Side-chain replacements in an antibody against a Janibacter hoylei lysin domain protein

The target was the peptidoglycan-binding lysin domain-containing protein from Janibacter hoylei: MVRRGDSLWSIVRAQLGPGATDAEIADAWPRWHAANARRVGPDPHLLLPGTRLVPPTDRHEPGTSPTTKGTP

The starting antibody Fv, with heavy (HC) and light (LC) chains each numbered sequentially, was: VH: EVQLVESGGSVVQPGRALRLSCAASGITLLLTWMYWVRQAPGKGLEWLGVITGSYAITYYADSVKGRFTISRDNSKNTLYLQMNSLRIEDTAVYYCAKAGFGSSSGAIYLDVWGQGTTVTVSS VL: QSVLTQPRSVSGSPGQSVTISCTGTSSDVRLIDYASWYQQHPGKAPKFMIYDVSKRASGVPDRFSGSKSGNTASLIISGLQAEDEADYYCSSDGGYYRQVFGGGTQLTVL

The predicted pose of the binder on its target:
Amino acid sequence: MVRRGDSLWSIVRAQLGPGATDAEIADAWPRWHAANARRVGPDPHLLLPGTRLVPPTDRHEPGTSPTTKGTP
Amino acid sequence: EVQLVESGGSVVQPGRALRLSCAASGITLLLTWMYWVRQAPGKGLEWLGVITGSYAITYYADSVKGRFTISRDNSKNTLYLQMNSLRIEDTAVYYCAKAGFGSSSGAIYLDVWGQGTTVTVSS
Amino acid sequence: QSVLTQPRSVSGSPGQSVTISCTGTSSDVRLIDYASWYQQHPGKAPKFMIYDVSKRASGVPDRFSGSKSGNTASLIISGLQAEDEADYYCSSDGGYYRQVFGGGTQLTVL
Repeated sequence: MVRRGDSLWSIVRAQLGPGATDAEIADAWPRWHAANARRVGPDPHLLLPGTRLVPPTDRHEPGTSPTTKGTP
Repeated sequence: EVQLVESGGSVVQPGRALRLSCAASGITLLLTWMYWVRQAPGKGLEWLGVITGSYAITYYADSVKGRFTISRDNSKNTLYLQMNSLRIEDTAVYYCAKAGFGSSSGAIYLDVWGQGTTVTVSS
Repeated sequence: QSVLTQPRSVSGSPGQSVTISCTGTSSDVRLIDYASWYQQHPGKAPKFMIYDVSKRASGVPDRFSGSKSGNTASLIISGLQAEDEADYYCSSDGGYYRQVFGGGTQLTVL
């Protein structure tokens, strides 16, 4: 449930935990936005307190994720 | 030390295609949201599109949607803009830029820019 | 559609202060909460100056500052110098991770 002062970004950070990097938050952020698009609308920064958000149904399926076995 | 260098700009006729490159150093594009922005002669900045981090999700401005495609080659650390069906109004300097995120809001800003590459579409 | 409005030009004398405004429509007040500012000299790429309304990018002199009031973000340049003569753009993110730019303001140092 969205509280005053929350952003979609901060909610995603909280769900990922205290060690989450900006890159990890940024990867999850659009998926959370898409899963809640009807509740949030086109602006991911516009959240009304009391809105109930659902996590994305992201599954770890080999060969379907753009995150490949690539190395830096 | 992050550097972005665009290339591939040229003079082309309307209806033709052109691919721009943006070579990155000092960062890995796999983890970085990258933006394309253009500036027509004497005009302001216009956002064209973005490619996200590891999932490589793309979003486009309506003015170029269906004609332009953003991609990248992570092994070469290079971003691309494929421009098809070019029009005279696509004449501009084209910039690539990397995103930063506000720590509490995730608000996006473009903290490193390339020098730009010039595309001229004329008959 | 979100629109950020800037004056076409402003001017000032060396040593003075100038303010460049960036105003959103009434429906875009939250865009001003995330305003960023870019400096562009002729023939050069934009340079990142200010983000989150008031935070300076690394290496930007503290004579550049930002603020907001109501639906308007402001870039303030104190101690104006000749090299500050440039175009200045405000920006914010819009829906679906877009960037929205103001039309730009030409600063002339007289």

Nothing was measured in a lab: the structures were predicted, and each effect was judged from how the model rated the interface.

1. The first candidate combined HC S104I with LC R30Y, and predicted affinity fell. HC I104 kept the backbone hydrogen bond to target S7, while LC Y30 lay against target D43 instead of L46. The pose shifted: HC W33 and HC F101 both lost contact with target W29, and HC S103 lost its backbone bond to target W9. These losses probably outweighed new contacts such as a hydrogen bond from LC Y34 to target D43.

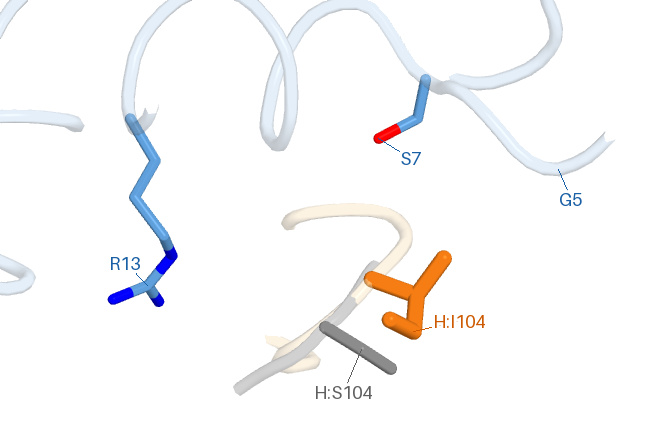
HC S104I near target G5, S7 and R13, with the old side chain gray, the new one orange and target residues blue. In every panel, a dashed line is a polar contact in that particular model; the text counts only contacts that most of the models share.

2. With LC Y97R alone, computed binding went down sharply. The tyrosine had rested against target W29, P30, H33 and P44 and formed a hydrogen bond with H33. The candidate could not be placed reliably on the target. A flexible, charged arginine is probably a poor substitute for a flat ring among these aromatic and proline side chains.

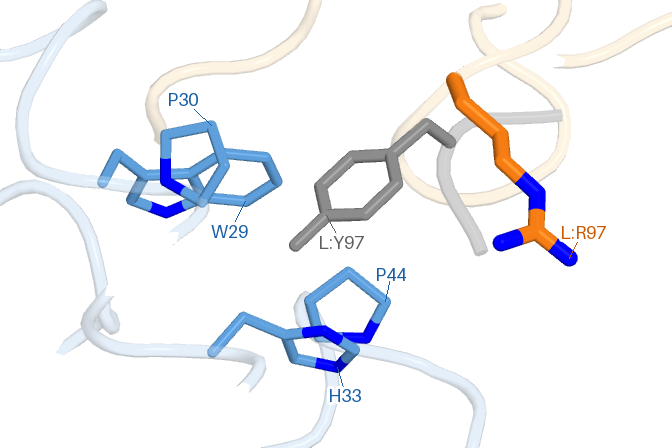
LC Y97R with target W29, P30, H33 and P44.

3. HC S54L, HC Y55G and HC G106V together had a strongly negative predicted effect. In the parent, HC S54 hydrogen-bonded to target D27, HC Y55 lay against target D27, R31 and P66, and HC G106 brushed target W9, W29 and H45. Leucine lacks serine's hydroxyl, glycine removes the ring, and valine adds bulk. No dependable pose emerged, and any of these could have been responsible.

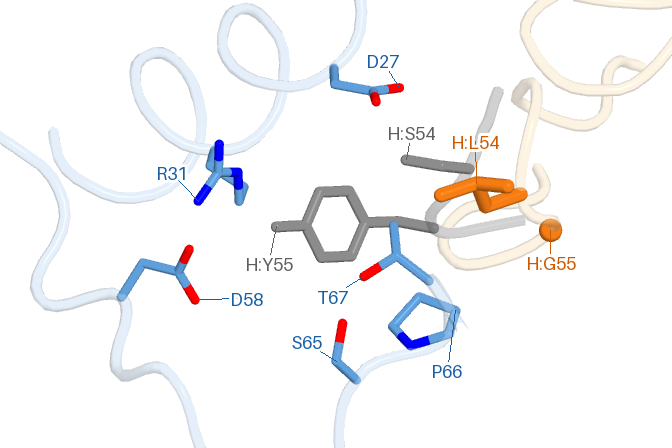
HC S54L and HC Y55G, overlaid on the parent's pose, near target D27, R31 and P66.

4. The single replacement HC G53E left predicted affinity far lower. The glycine had only grazed target D27, so glutamate may have brought one negative charge up to another. The loop may also need glycine's small size or backbone freedom. The modelled complex was too uncertain to separate these explanations.

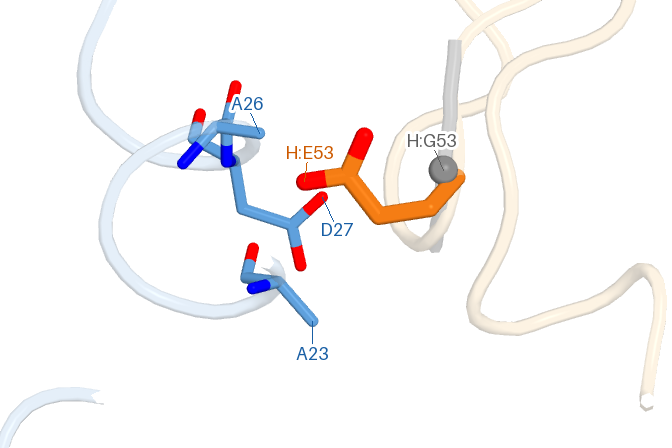
HC G53E, superimposed on the parent's pose, beside target A23, A26 and D27.

5. Predicted affinity fell steeply with HC Y55R, HC S104D and HC S105G, and the binding mode became uncertain. Arginine at HC 55 might pair with target D27, but the tyrosine had also touched target R31, which could repel it. The other replacements altered CDR-H3 where it bonded through the backbone to target S7 and skimmed W9, W29 and H45.

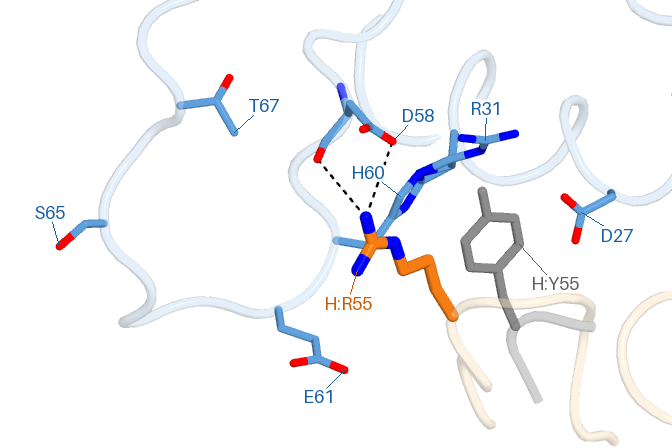
HC Y55R with nearby target residues, including D27, R31 and D58.

6. Pairing HC Y55N with HC F101L sent computed binding far down. Both replacements removed an aromatic ring, one from beside target D27 and R31, the other from against target W9, A26 and W29. Leucine remains hydrophobic but offers the tryptophans no flat face. Lost ring contacts are a plausible cause, although there was no reliable pose to inspect.

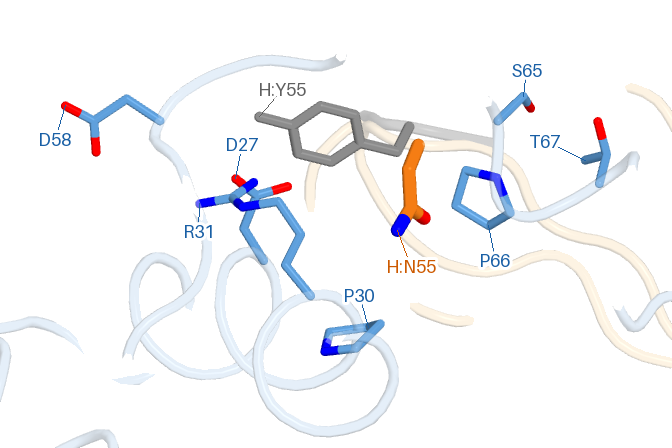
HC Y55N among target residues including D27, P30, R31 and P66.

7. With LC Y97F, predicted affinity rose. Phenylalanine kept the contacts with target W29, P30, H33 and P44 while giving up the hydrogen bond to H33. Elsewhere, HC S104 lost its backbone bond to target S7. The contacts do not directly explain the gain, but this largely nonpolar patch may prefer a ring without a hydroxyl to bury. This candidate became the parent.

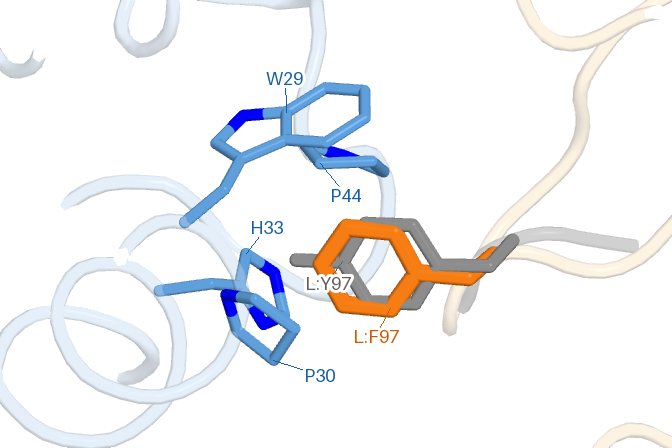
LC Y97F with target W29, P30, H33 and P44.

8. For HC I57V, HC Y59F and LC F97H, the predicted effect was strongly negative. The two HC residues had made only glancing contact with target P30, whereas LC F97 had sat against target W29, P30, H33 and P44. The smaller, more polar histidine is therefore a natural suspect, but it was not tested alone and the candidate had no trustworthy pose.

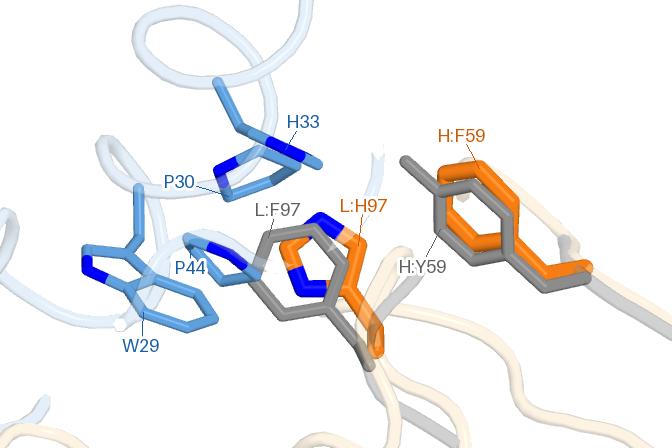
LC F97H and HC Y59F near target W29, P30, H33 and P44.

9. HC S54T, HC Y55F and HC Y59Q gave much lower predicted affinity and no well-defined complex. In this parent, HC Y55 both touched and hydrogen-bonded to target R31, and phenylalanine has no hydroxyl for such a bond. Threonine added a methyl group where HC S54 bonded to target D27, and glutamine replaced a ring near target P30. Disturbing the polar contacts of CDR-H2 may have been costly.

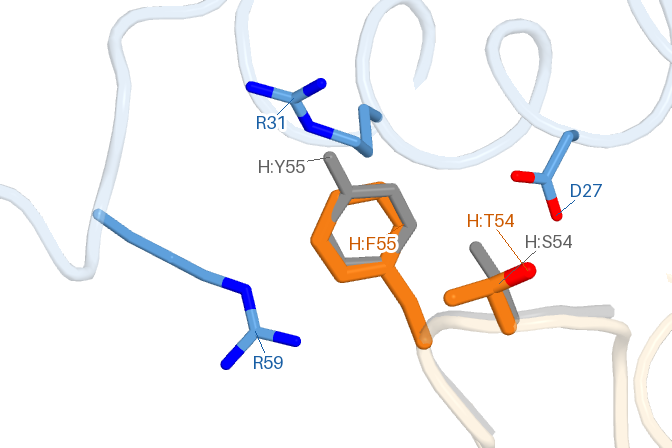
HC Y55F and HC S54T, placed on the parent's pose, with target D27, R31 and R59.

10. Computed binding went down a long way with HC G102P, LC Y34W and LC Y96M. LC Y96 had lain against target H33 and P42, with a main-chain hydrogen bond to P42, and methionine may support that arrangement less well. Tryptophan enlarged the ring beside target H45, while proline constrained CDR-H3 near target W9. Without a credible pose, the cause remained open.

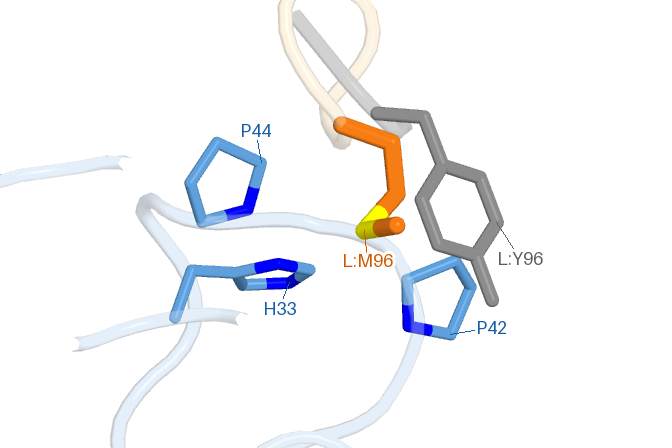
LC Y96M, overlaid on the parent's pose, with target H33, P42 and P44.

11. The candidate carrying HC S103L, HC G106S and LC D93G showed a large fall in predicted affinity. HC 103 lost its backbone bonds to target W9 and R13 and its hydrogen bond to D22, and LC 93 lost its hold on target H45. In the shifted pose, HC S106 met target W9 and W29 and bonded to H45, and LC R30 formed a salt bridge with target D43. The new contacts apparently did not make up for the old ones.

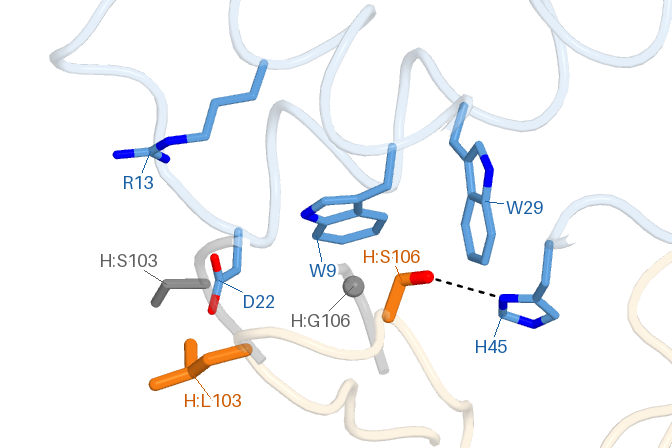
HC G106S and HC S103L with target W9, R13, D22, W29 and H45.

12. When HC S103R was combined with LC G95D, computed binding went up. HC R103 preserved the backbone bonds to target W9 and R13 and made a salt bridge with D22. LC D95 settled against target P42, which glycine had only brushed. Elsewhere, HC W33 gained a hydrogen bond to the backbone of target A26, and LC R30 a salt bridge with target D43. Either replacement could account for the gain, and both passed into the new parent.

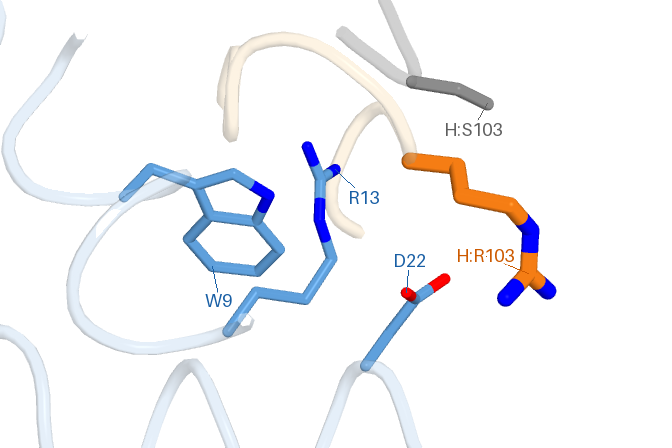
HC S103R with target W9, R13 and D22.

13. Predicted affinity was far lower with HC L31Y, HC W33Y and LC Y34H. HC Y31 lost the contact that leucine had made with target D27. HC Y33 kept the bond to target A26 and still touched A26 and P30, but its smaller ring no longer reached W29. LC H34 stayed against target H45, so the HC losses seem the likelier explanation, though none of the replacements was isolated.

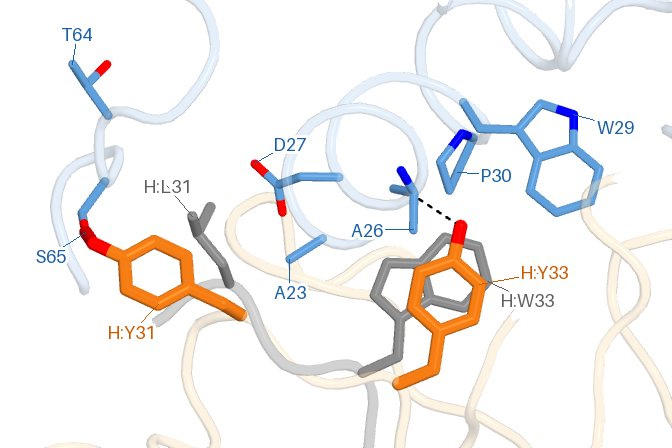
HC W33Y and HC L31Y among target residues including A26, D27, W29 and P30.

14. On its own, HC S105T left computed binding essentially unchanged. Serine had lightly touched target W9 and H45, and with threonine a backbone hydrogen bond to H45 appeared. An added hydrogen bond need not bring a net gain, since its partners must give up bonds to water. The parent was retained.

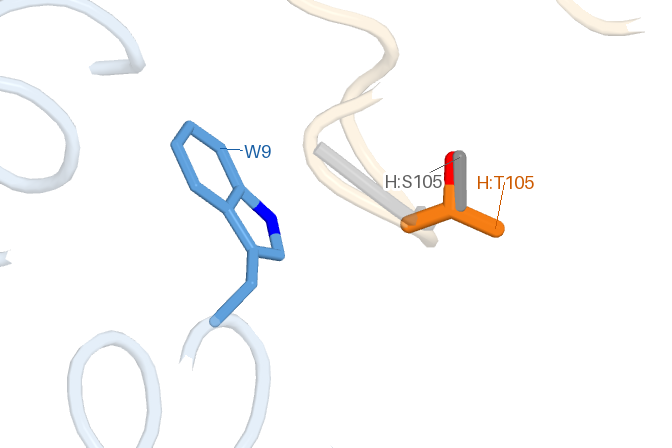
HC S105T beside target W9.

15. The predicted effect of HC T52Y, HC Y55H and LC D93E was large and negative, with no reliable placement on the target. Tyrosine may have been too bulky where HC T52 met target P30. Histidine shortened the side chain that had bonded to target R31, and glutamate lengthened the one that had bonded to target H45, so either bond could have lost its geometry.

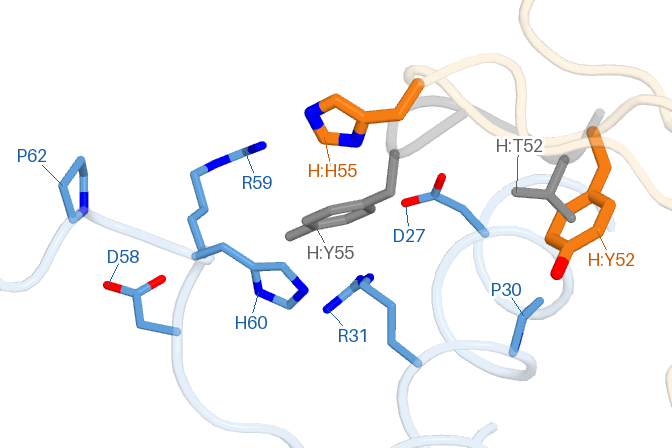
HC Y55H and HC T52Y near target residues including D27, P30 and R31.

16. HC G102V, HC R103S and HC S105T gave higher predicted affinity. The restored HC S103 kept the backbone bonds to target W9 and R13 and exchanged the salt bridge with D22 for a hydrogen bond, so that bridge was evidently dispensable here. HC V102 and HC T105 only skimmed the target. The contacts do not explain the gain, although these branched residues may have steadied the loop. All three replacements were carried forward.

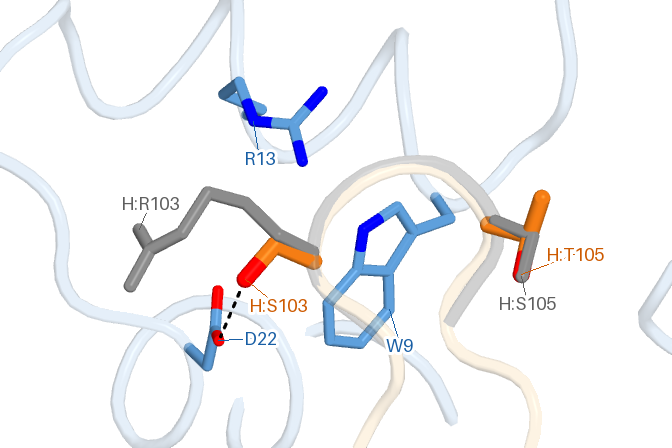
HC R103S and HC S105T with target W9, R13 and D22.

17. With HC L31V, HC I57Q and HC G106N, predicted affinity fell heavily and the pose was unresolved. Valine shortened the side chain against target D27, and glutamine put a polar group where isoleucine had met target P30. Asparagine added a side chain close to target W9, W29 and H45. Every candidate that replaced HC G106 fared badly, but each also carried other changes.

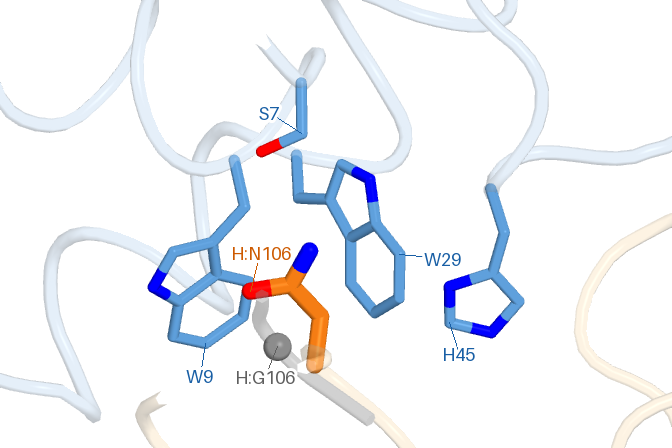
HC G106N with target S7, W9, W29 and H45.

18. HC Y55F together with HC F101H brought computed binding sharply down. The first removed the hydroxyl from the residue bonded to target R31, and the second put a polar ring where phenylalanine had met target W9, A26 and W29. Both changes plausibly hurt, but no dependable structure showed how.

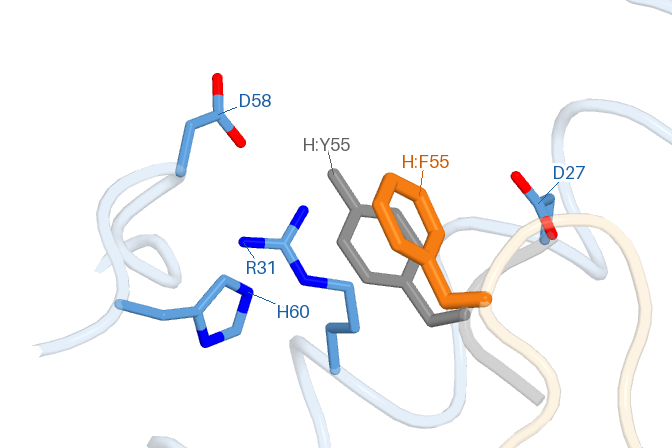
HC Y55F, superimposed on the parent's pose, with target D27, R31, D58 and H60.

The best design was candidate 16, with a confidently modelled interface and far higher predicted affinity than the start. It carried HC G102V, HC S105T, LC G95D and LC Y97F, with HC 103 back at serine.

Its sequence was: VH: EVQLVESGGSVVQPGRALRLSCAASGITLLLTWMYWVRQAPGKGLEWLGVITGSYAITYYADSVKGRFTISRDNSKNTLYLQMNSLRIEDTAVYYCAKAGFVSSTGAIYLDVWGQGTTVTVSS VL: QSVLTQPRSVSGSPGQSVTISCTGTSSDVRLIDYASWYQQHPGKAPKFMIYDVSKRASGVPDRFSGSKSGNTASLIISGLQAEDEADYYCSSDGDYFRQVFGGGTQLTVL

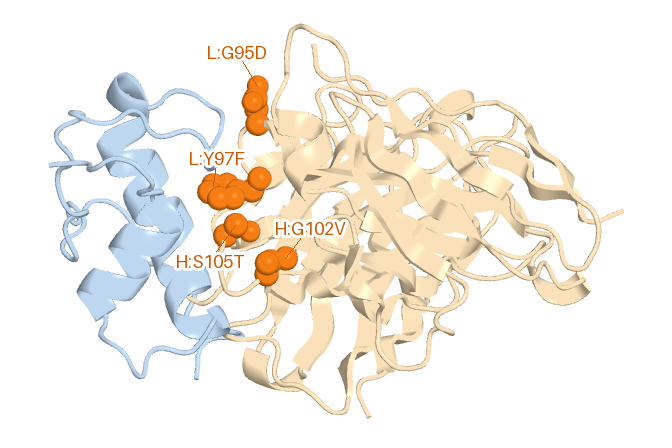
The whole final complex, with the target pale blue, the binder pale orange and side chains that differ from the start as orange spheres.

The predictions favored aromatic side chains against the target's tryptophans and prolines: HC W33 on target A26, W29 and P30, HC F101 on target W9, A26 and W29, LC Y96 on target H33 and P42, and LC F97 on target W29, P30, H33 and P44. The evidence was cleanest at LC 97, where phenylalanine outperformed tyrosine and arginine did far worse. HC I108 on target W29, and HC T52 and I57 on target P30, filled out this surface.

Around it, they favored keeping the polar pairings: HC S54 with target D27, HC Y55 with target R31, and LC D93 with target H45, which LC Y34 also touched. HC 103 accepted serine or arginine, both of which engaged target D22 and kept the backbone bonds to W9 and R13. Valine at HC 102, threonine at HC 105 and aspartate at LC 95 belonged to favorable combinations, without individual proof of benefit.

The predictions argued most directly against glutamate at HC 53 and arginine at LC 97. With less certainty, because the replacements came in groups, they also disfavored replacing HC Y55, adding a side chain at HC 106, and making the central aromatic residues smaller or more polar, especially those facing target W29.